Biochemist: A tryptophan on a target helix sits within this binding site. The target is a ParB N-terminal domain-containing protein from Actinomycetes: MSQREFFQFLAYRWDVTKAQQIAATLPVHRFDPQPWFGWLNAVALNEEHISTVDLDRPIIAVRLREAEGNAMIIDGWHRIARAQREGVTALPIVVLSEDQEYQVRIFGGDKPGKHGS

The starting minibinder has 89 residues: NFIFFFFFFDPTDEEMYREIRLFLNRILKIANKLNKKYKREIEKLVSKARDAIDKAEDADDDEEEQYYQEEIFRLGYKILQLLGEAENQ

In silico complex, binder last:
Amino acid sequence: MSQREFFQFLAYRWDVTKAQQIAATLPVHRFDPQPWFGWLNAVALNEEHISTVDLDRPIIAVRLREAEGNAMIIDGWHRIARAQREGVTALPIVVLSEDQEYQVRIFGGDKPGKHGS
Amino acid sequence: NFIFFFFFFDPTDEEMYREIRLFLNRILKIANKLNKKYKREIEKLVSKARDAIDKAEDADDDEEEQYYQEEIFRLGYKILQLLGEAENQ
Repeated sequence: MSQREFFQFLAYRWDVTKAQQIAATLPVHRFDPQPWFGWLNAVALNEEHISTVDLDRPIIAVRLREAEGNAMIIDGWHRIARAQREGVTALPIVVLSEDQEYQVRIFGGDKPGKHGS
Repeated sequence: NFIFFFFFFDPTDEEMYREIRLFLNRILKIANKLNKKYKREIEKLVSKARDAIDKAEDADDDEEEQYYQEEIFRLGYKILQLLGEAENQ
């Protein structure tokens, strides 16, 4: 296993590399990214990468038990930002279930971190 | 202008809670640019999140820390929902 990508939000962290492996086995849907544009203010982005990302690579969202089954995007924020700049209204997405989210969660909530356990 | 995202390092607990507090400070700066209803609601959520962070750091055991980390998460998620709503009017 060469290198791992992570996404962290507050005290929760997800293994994006593992999420990508699971997502490769799941159906791809299309969605309008507009509801996510306000979240861009809270996500760290590399401005230089926004114009170069591949919009055909599916976004990965996870459903969250802690958010009543609502979704969070854990991979693809630069693609969301590019869609905002370019007026793109449909992007590919894969949605991991609550069970799959927990499987790729590294720590957070009832899944303690290395130093917490 | 820095919105924090931990995918490149493995922080200690102290570093993690510090970064969450920095995130909340940035949220307040963003909220100052929103209309009064969103600003006021986000300020309430940030205040509750700060209290939860203090309690998570002061927790006596892992279950107590877990409880407050879940509370921080729920509050943060609601803040992000409000940012999404504010953008869309």

Structural biologist: That is target W39, which meets binder Y77 and L80. All structures and outcomes here are computed, with none tested experimentally.

Biochemist: Call the best binder so far the parent. Its G84 and N88 graze the target helix around P35. Does G84N+N88I reduce binding?

Structural biologist: Yes, predicted binding falls sharply. N84 hydrogen-bonds to the backbone of target P35 and G38, but binder L80 loses its hydrogen bond to target W39. Replacing glycine may crowd the helices, though I88 could contribute.

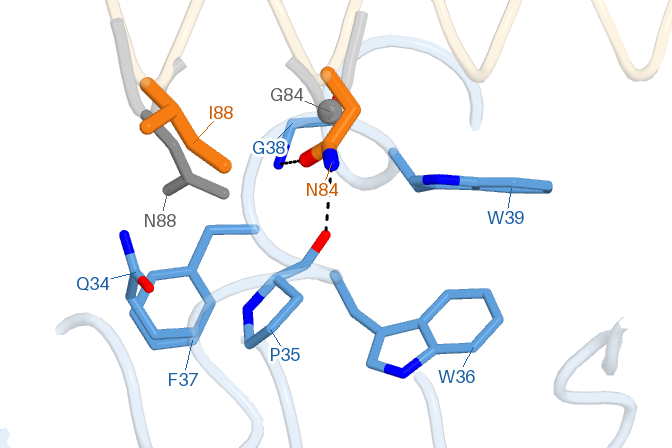
G84N+N88I near target P35, G38 and W39, with old side chains gray, new ones orange and target residues blue. Here and below, any dashes link polar atoms that lie close in one sampled model; the text follows the consensus of the predictions, so the two can differ.

Biochemist: Binder F9's backbone bonds to target R13, I20 touches target L10 and A11, and L83 skims target G38. What happens with F9Y+I20L+L83F?

Structural biologist: Binding probably deteriorates badly. F83 settles against target G38, but the R13 bond and A11 contact disappear, perhaps outweighing that gain.

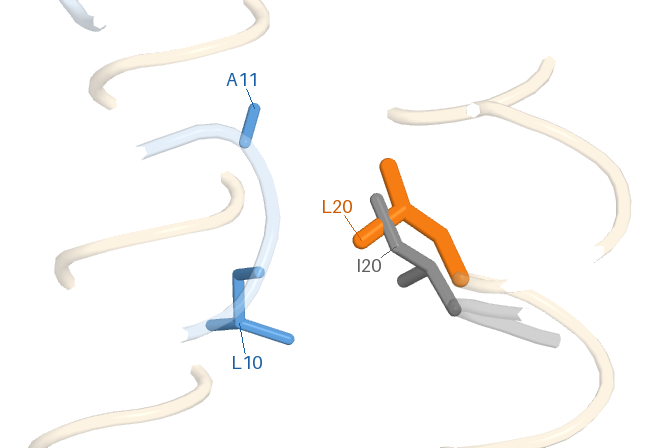
I20L beside target L10 and A11.

Biochemist: Binder F7 has no steady partner, and F23 rests on target L10. Would F7Y+F23M lose grip?

Structural biologist: Yes, its modelled grip loosens. Y7 reaches target F6 and M23 adds target A42, but binder F9's bond to target R13 goes, which may be the cost.

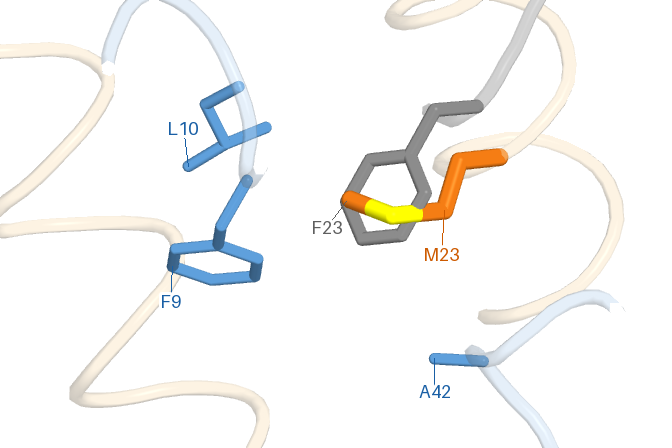
F23M with target F9, L10 and A42.

Biochemist: Binder I3 contacts target V43 and A44, and Q66 contacts target G109 and D110. Would I3A+Q66R strengthen the grip?

Structural biologist: No, predicted binding stays roughly level. Those contacts fade while binder R74 engages target E66, possibly compensating.

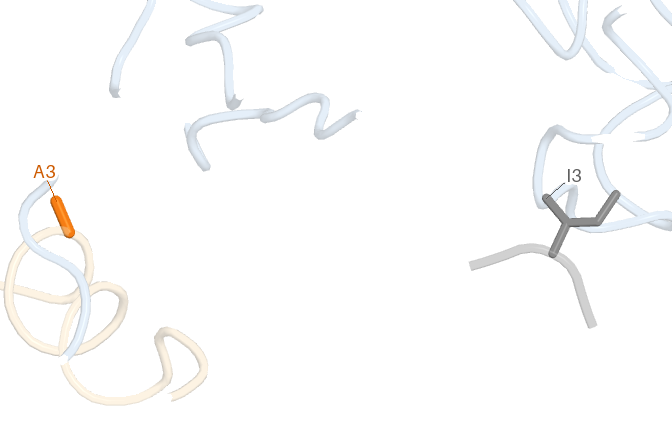
I3A, with the old binder laid onto the new pose.

Biochemist: Binder D13 hydrogen-bonds to target H115. Does D13L+Q66R compromise binding relative to the parent?

Structural biologist: No, it is predicted to match it. L13 still touches target H115 and R66 meets target P112, so the hydrogen bond seems dispensable.

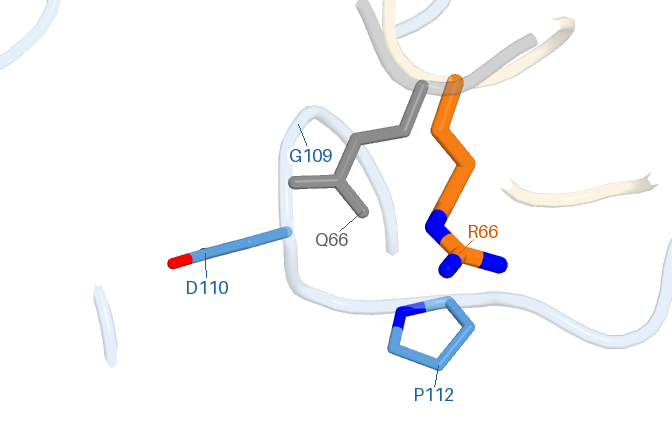
Q66R near target G109, D110 and P112.

Biochemist: Binder I30 touches target N41. Binder E70 contacts target G109 and D110, close to the like charge of target E66. Does I30K+E70L reduce binding?

Structural biologist: Yes, greatly, in the prediction. K30 hydrogen-bonds to target N41, and L70 trades its old partners for target E66. Losing those loop contacts may outweigh relief from repulsion, though K30 could share the blame.

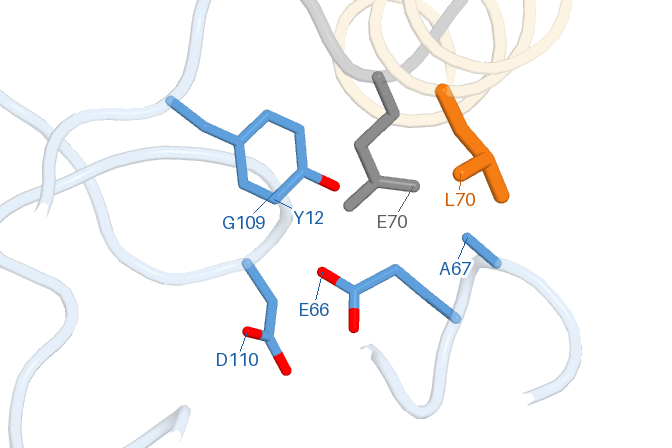
E70L among target E66, G109 and D110.

Biochemist: Binder D10 forms a salt bridge with target R13, G76 grazes target F9 and L10, and L80 lies against target F9 and W39. What happens with D10L+G76S+L80F?

Structural biologist: Binding probably gets much worse. S76 and F80 gain contacts, but the bridge breaks and binder I72, F73 and Y77 lose some packing. Added bulk may prop their helix away.

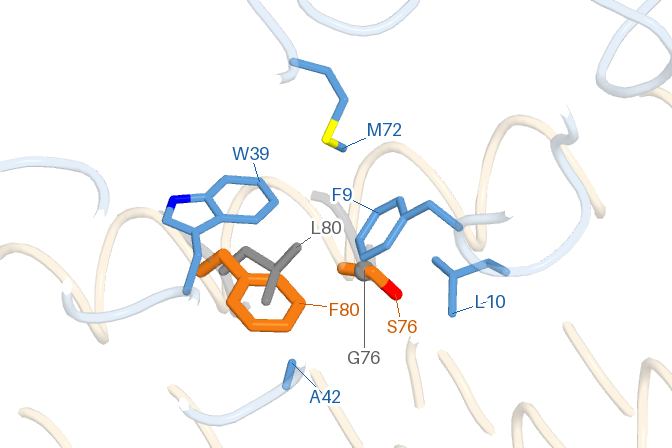
G76S+L80F against target F9, L10 and W39.

Biochemist: Binder N1 lacks a stable contact, while F9 has its bond to target R13. Would N1S+F9E lose grip?

Structural biologist: No, its predicted grip tightens, making this the parent. Both new residues only brush the target, while binder P11 gains target F107. Glutamate may suit the positive target R13, but no salt bridge appears.

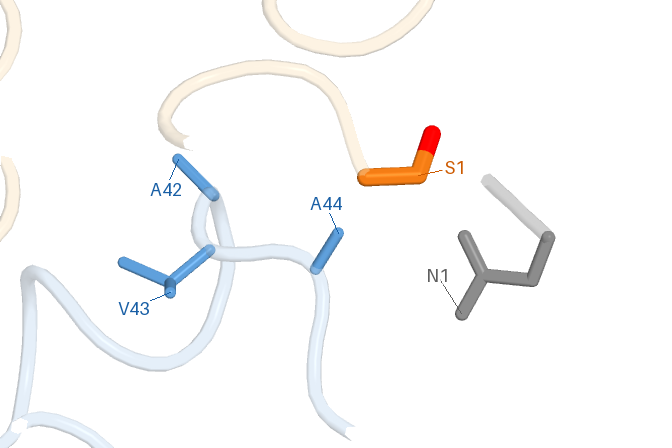
N1S near target V43 and A44, with the old binder laid onto the new pose.

Biochemist: Binder F5 now skims target Q8, and E70 still touches target G109. Would F5W+E70G strengthen the grip?

Structural biologist: No, the modelled grip weakens. W5 finds no lasting partner and G70 loses target G109. Again, E70's packing may be worth its repulsion.

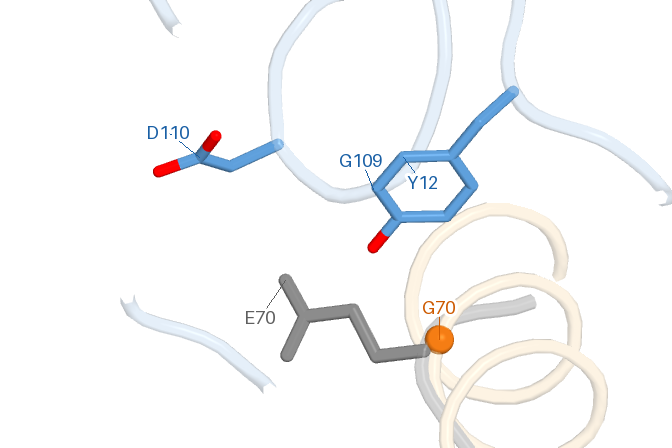
E70G with target Y12, G109 and D110.

Biochemist: Binder I3 now meets target F9, and L83 grazes target G38 and A42. Does I3M+L83A compromise binding?

Structural biologist: Yes, computed binding suffers. M3 only skims target Q8, A83 loses contact, and binder E87 leaves target F37. Thinner packing is a plausible cause.

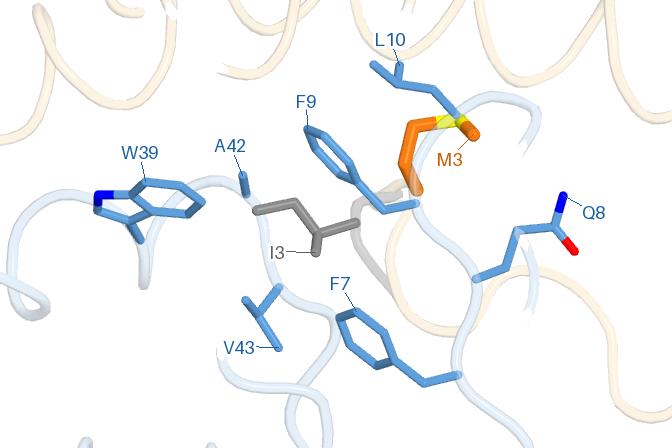
I3M near target Q8, F9 and V43.

Biochemist: Binder F5 brushes target Q8, and I72 rests on target L10. Does F5H+I72F reduce binding?

Structural biologist: Yes, a large drop is predicted. H5 makes glancing contacts, F72 adds target A11, and binder P11 loses target F107. These contacts don't explain so large a drop.

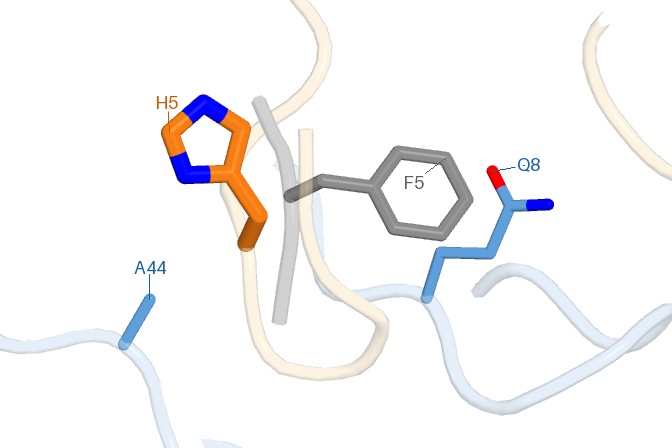
F5H beside target Q8 and A44.

Biochemist: Binder D13 now touches target S117, while L24 has no regular partner. What happens with D13L+L24F?

Structural biologist: Binding probably improves, and both mutations carry forward. F24 reaches target L10, while L13 grazes target H115 and G116. Covering the hydrophobic leucine may explain it, though no variant isolates L24F.

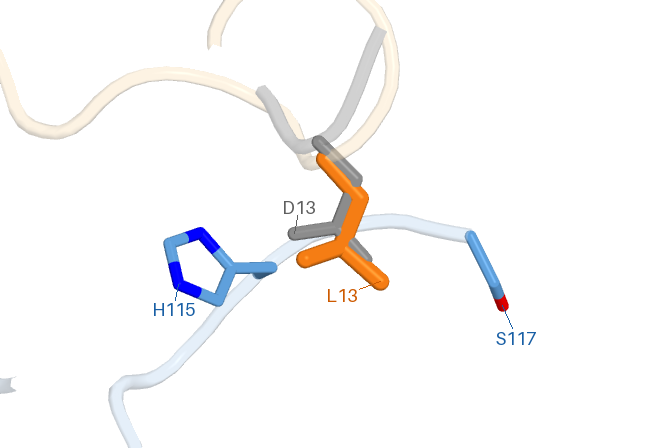
D13L near target H115 and S117.

Biochemist: Binder I3 is now unengaged. Binder F5 and F7 touch target Q8, and F7's backbone bonds to target R13. Would I3G+F5M+F7L lose grip?

Structural biologist: No, its grip is expected to tighten, and it becomes the parent. Binder G3 and F2 form backbone hydrogen bonds with target A44 and F6 respectively, and M5 adds target L10, although binder D10's salt bridge goes. Glycine's flexibility may let the tail pair with the target strand.

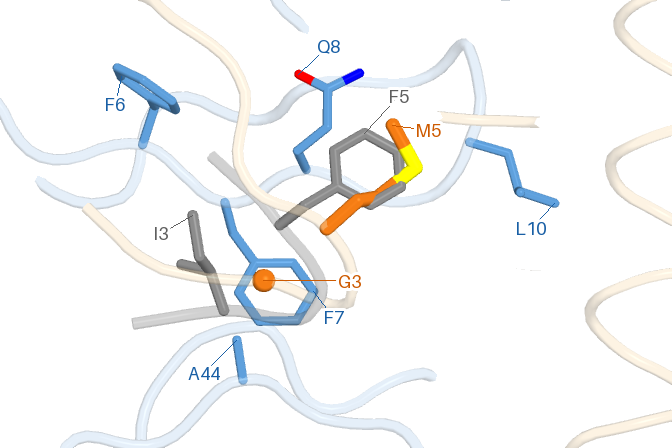
I3G+F5M with target F6, Q8, L10 and A44.

Biochemist: Binder F2 pairs with the backbone of target F6 and Q8 and touches target N46 and H78. Binder P11 skims target R13. Would F2N+P11F strengthen the grip?

Structural biologist: No, predicted binding hardly moves. N2 keeps only its bond to target F6, while F11 lies against target R13, F107 and H115. Gains and losses may cancel.

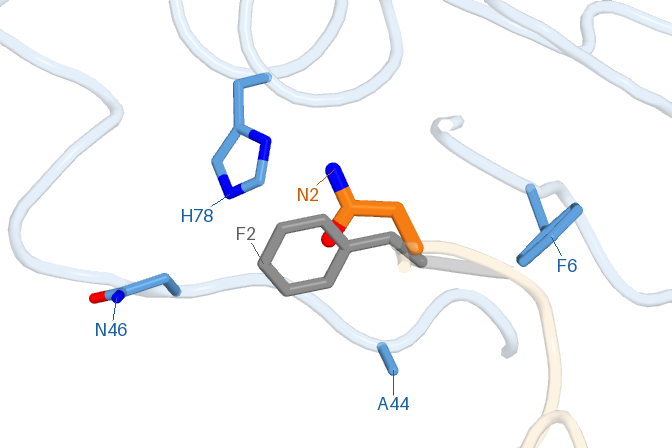
F2N near target F6, N46 and H78.

Biochemist: Binder M16 touches target A11, F23 touches target F9 and L10, and Q66 touches target G109 and D110. Does M16L+F23W+Q66R compromise binding?

Structural biologist: No, it matches the parent in the prediction and isn't kept. L16 retains target A11, W23 adds a hydrogen bond to target A42's backbone, and R66 loses target D110, perhaps an even trade.

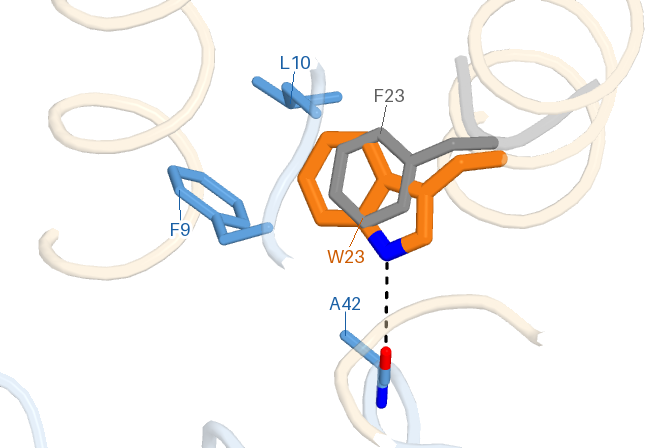
F23W beside target F9, L10 and A42.

Biochemist: Binder F4 nestles among target F7, F9, W39 and W77. Binder I30 meets target N41 and A42, and F73 meets target F9, Y12, W14 and L64. Does F4Y+I30L+F73K reduce binding?

Structural biologist: Yes, predicted binding falls steeply, and the binder cannot be placed reliably. Burying a hydroxyl or a charge in those hydrophobic pockets is probably costly, but the mutations can't be separated.

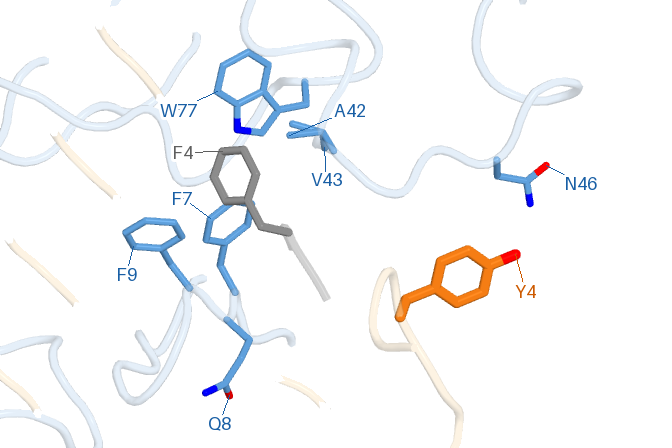
F4Y among target F7, F9 and W77, with the variant laid onto the earlier design's pose.

Biochemist: Which design comes out best?

Structural biologist: The one carrying N1S+I3G+F5M+F7L+F9E+D13L+L24F, predicted to bind far better than the start, with a confidently modelled interface: SFGFMFLFEDPTLEEMYREIRLFFNRILKIANKLNKKYKREIEKLVSKARDAIDKAEDADDDEEEQYYQEEIFRLGYKILQLLGEAENQ

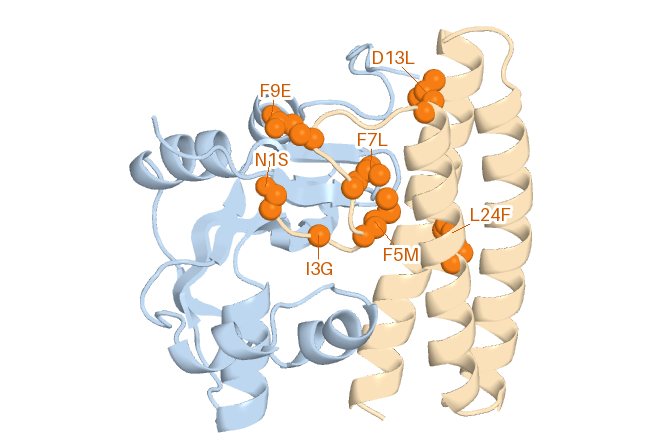
The final complex, with the target pale blue, the binder pale orange and side chains that differ from the start as orange spheres.

Biochemist: So what does this target want from a binder?

Structural biologist: The predictions favor aromatic binder F4, F73 and Y77, plus aliphatic L80, over the hydrophobic surface around target F9 and W39. Nonpolar binder I20, F23, F24 and I72 cover target L10. They also favor a tail with glycine at position 3 and backbone pairing to target F6 and Q8. Binder position 66 appears tolerant.

Because mutations come in groups, the warnings are tentative. Avoid extra bulk at binder positions 72, 76, 80 and 84, added polarity at 4 and 73, and giving up E70's contact with target G109 merely to remove a repulsion.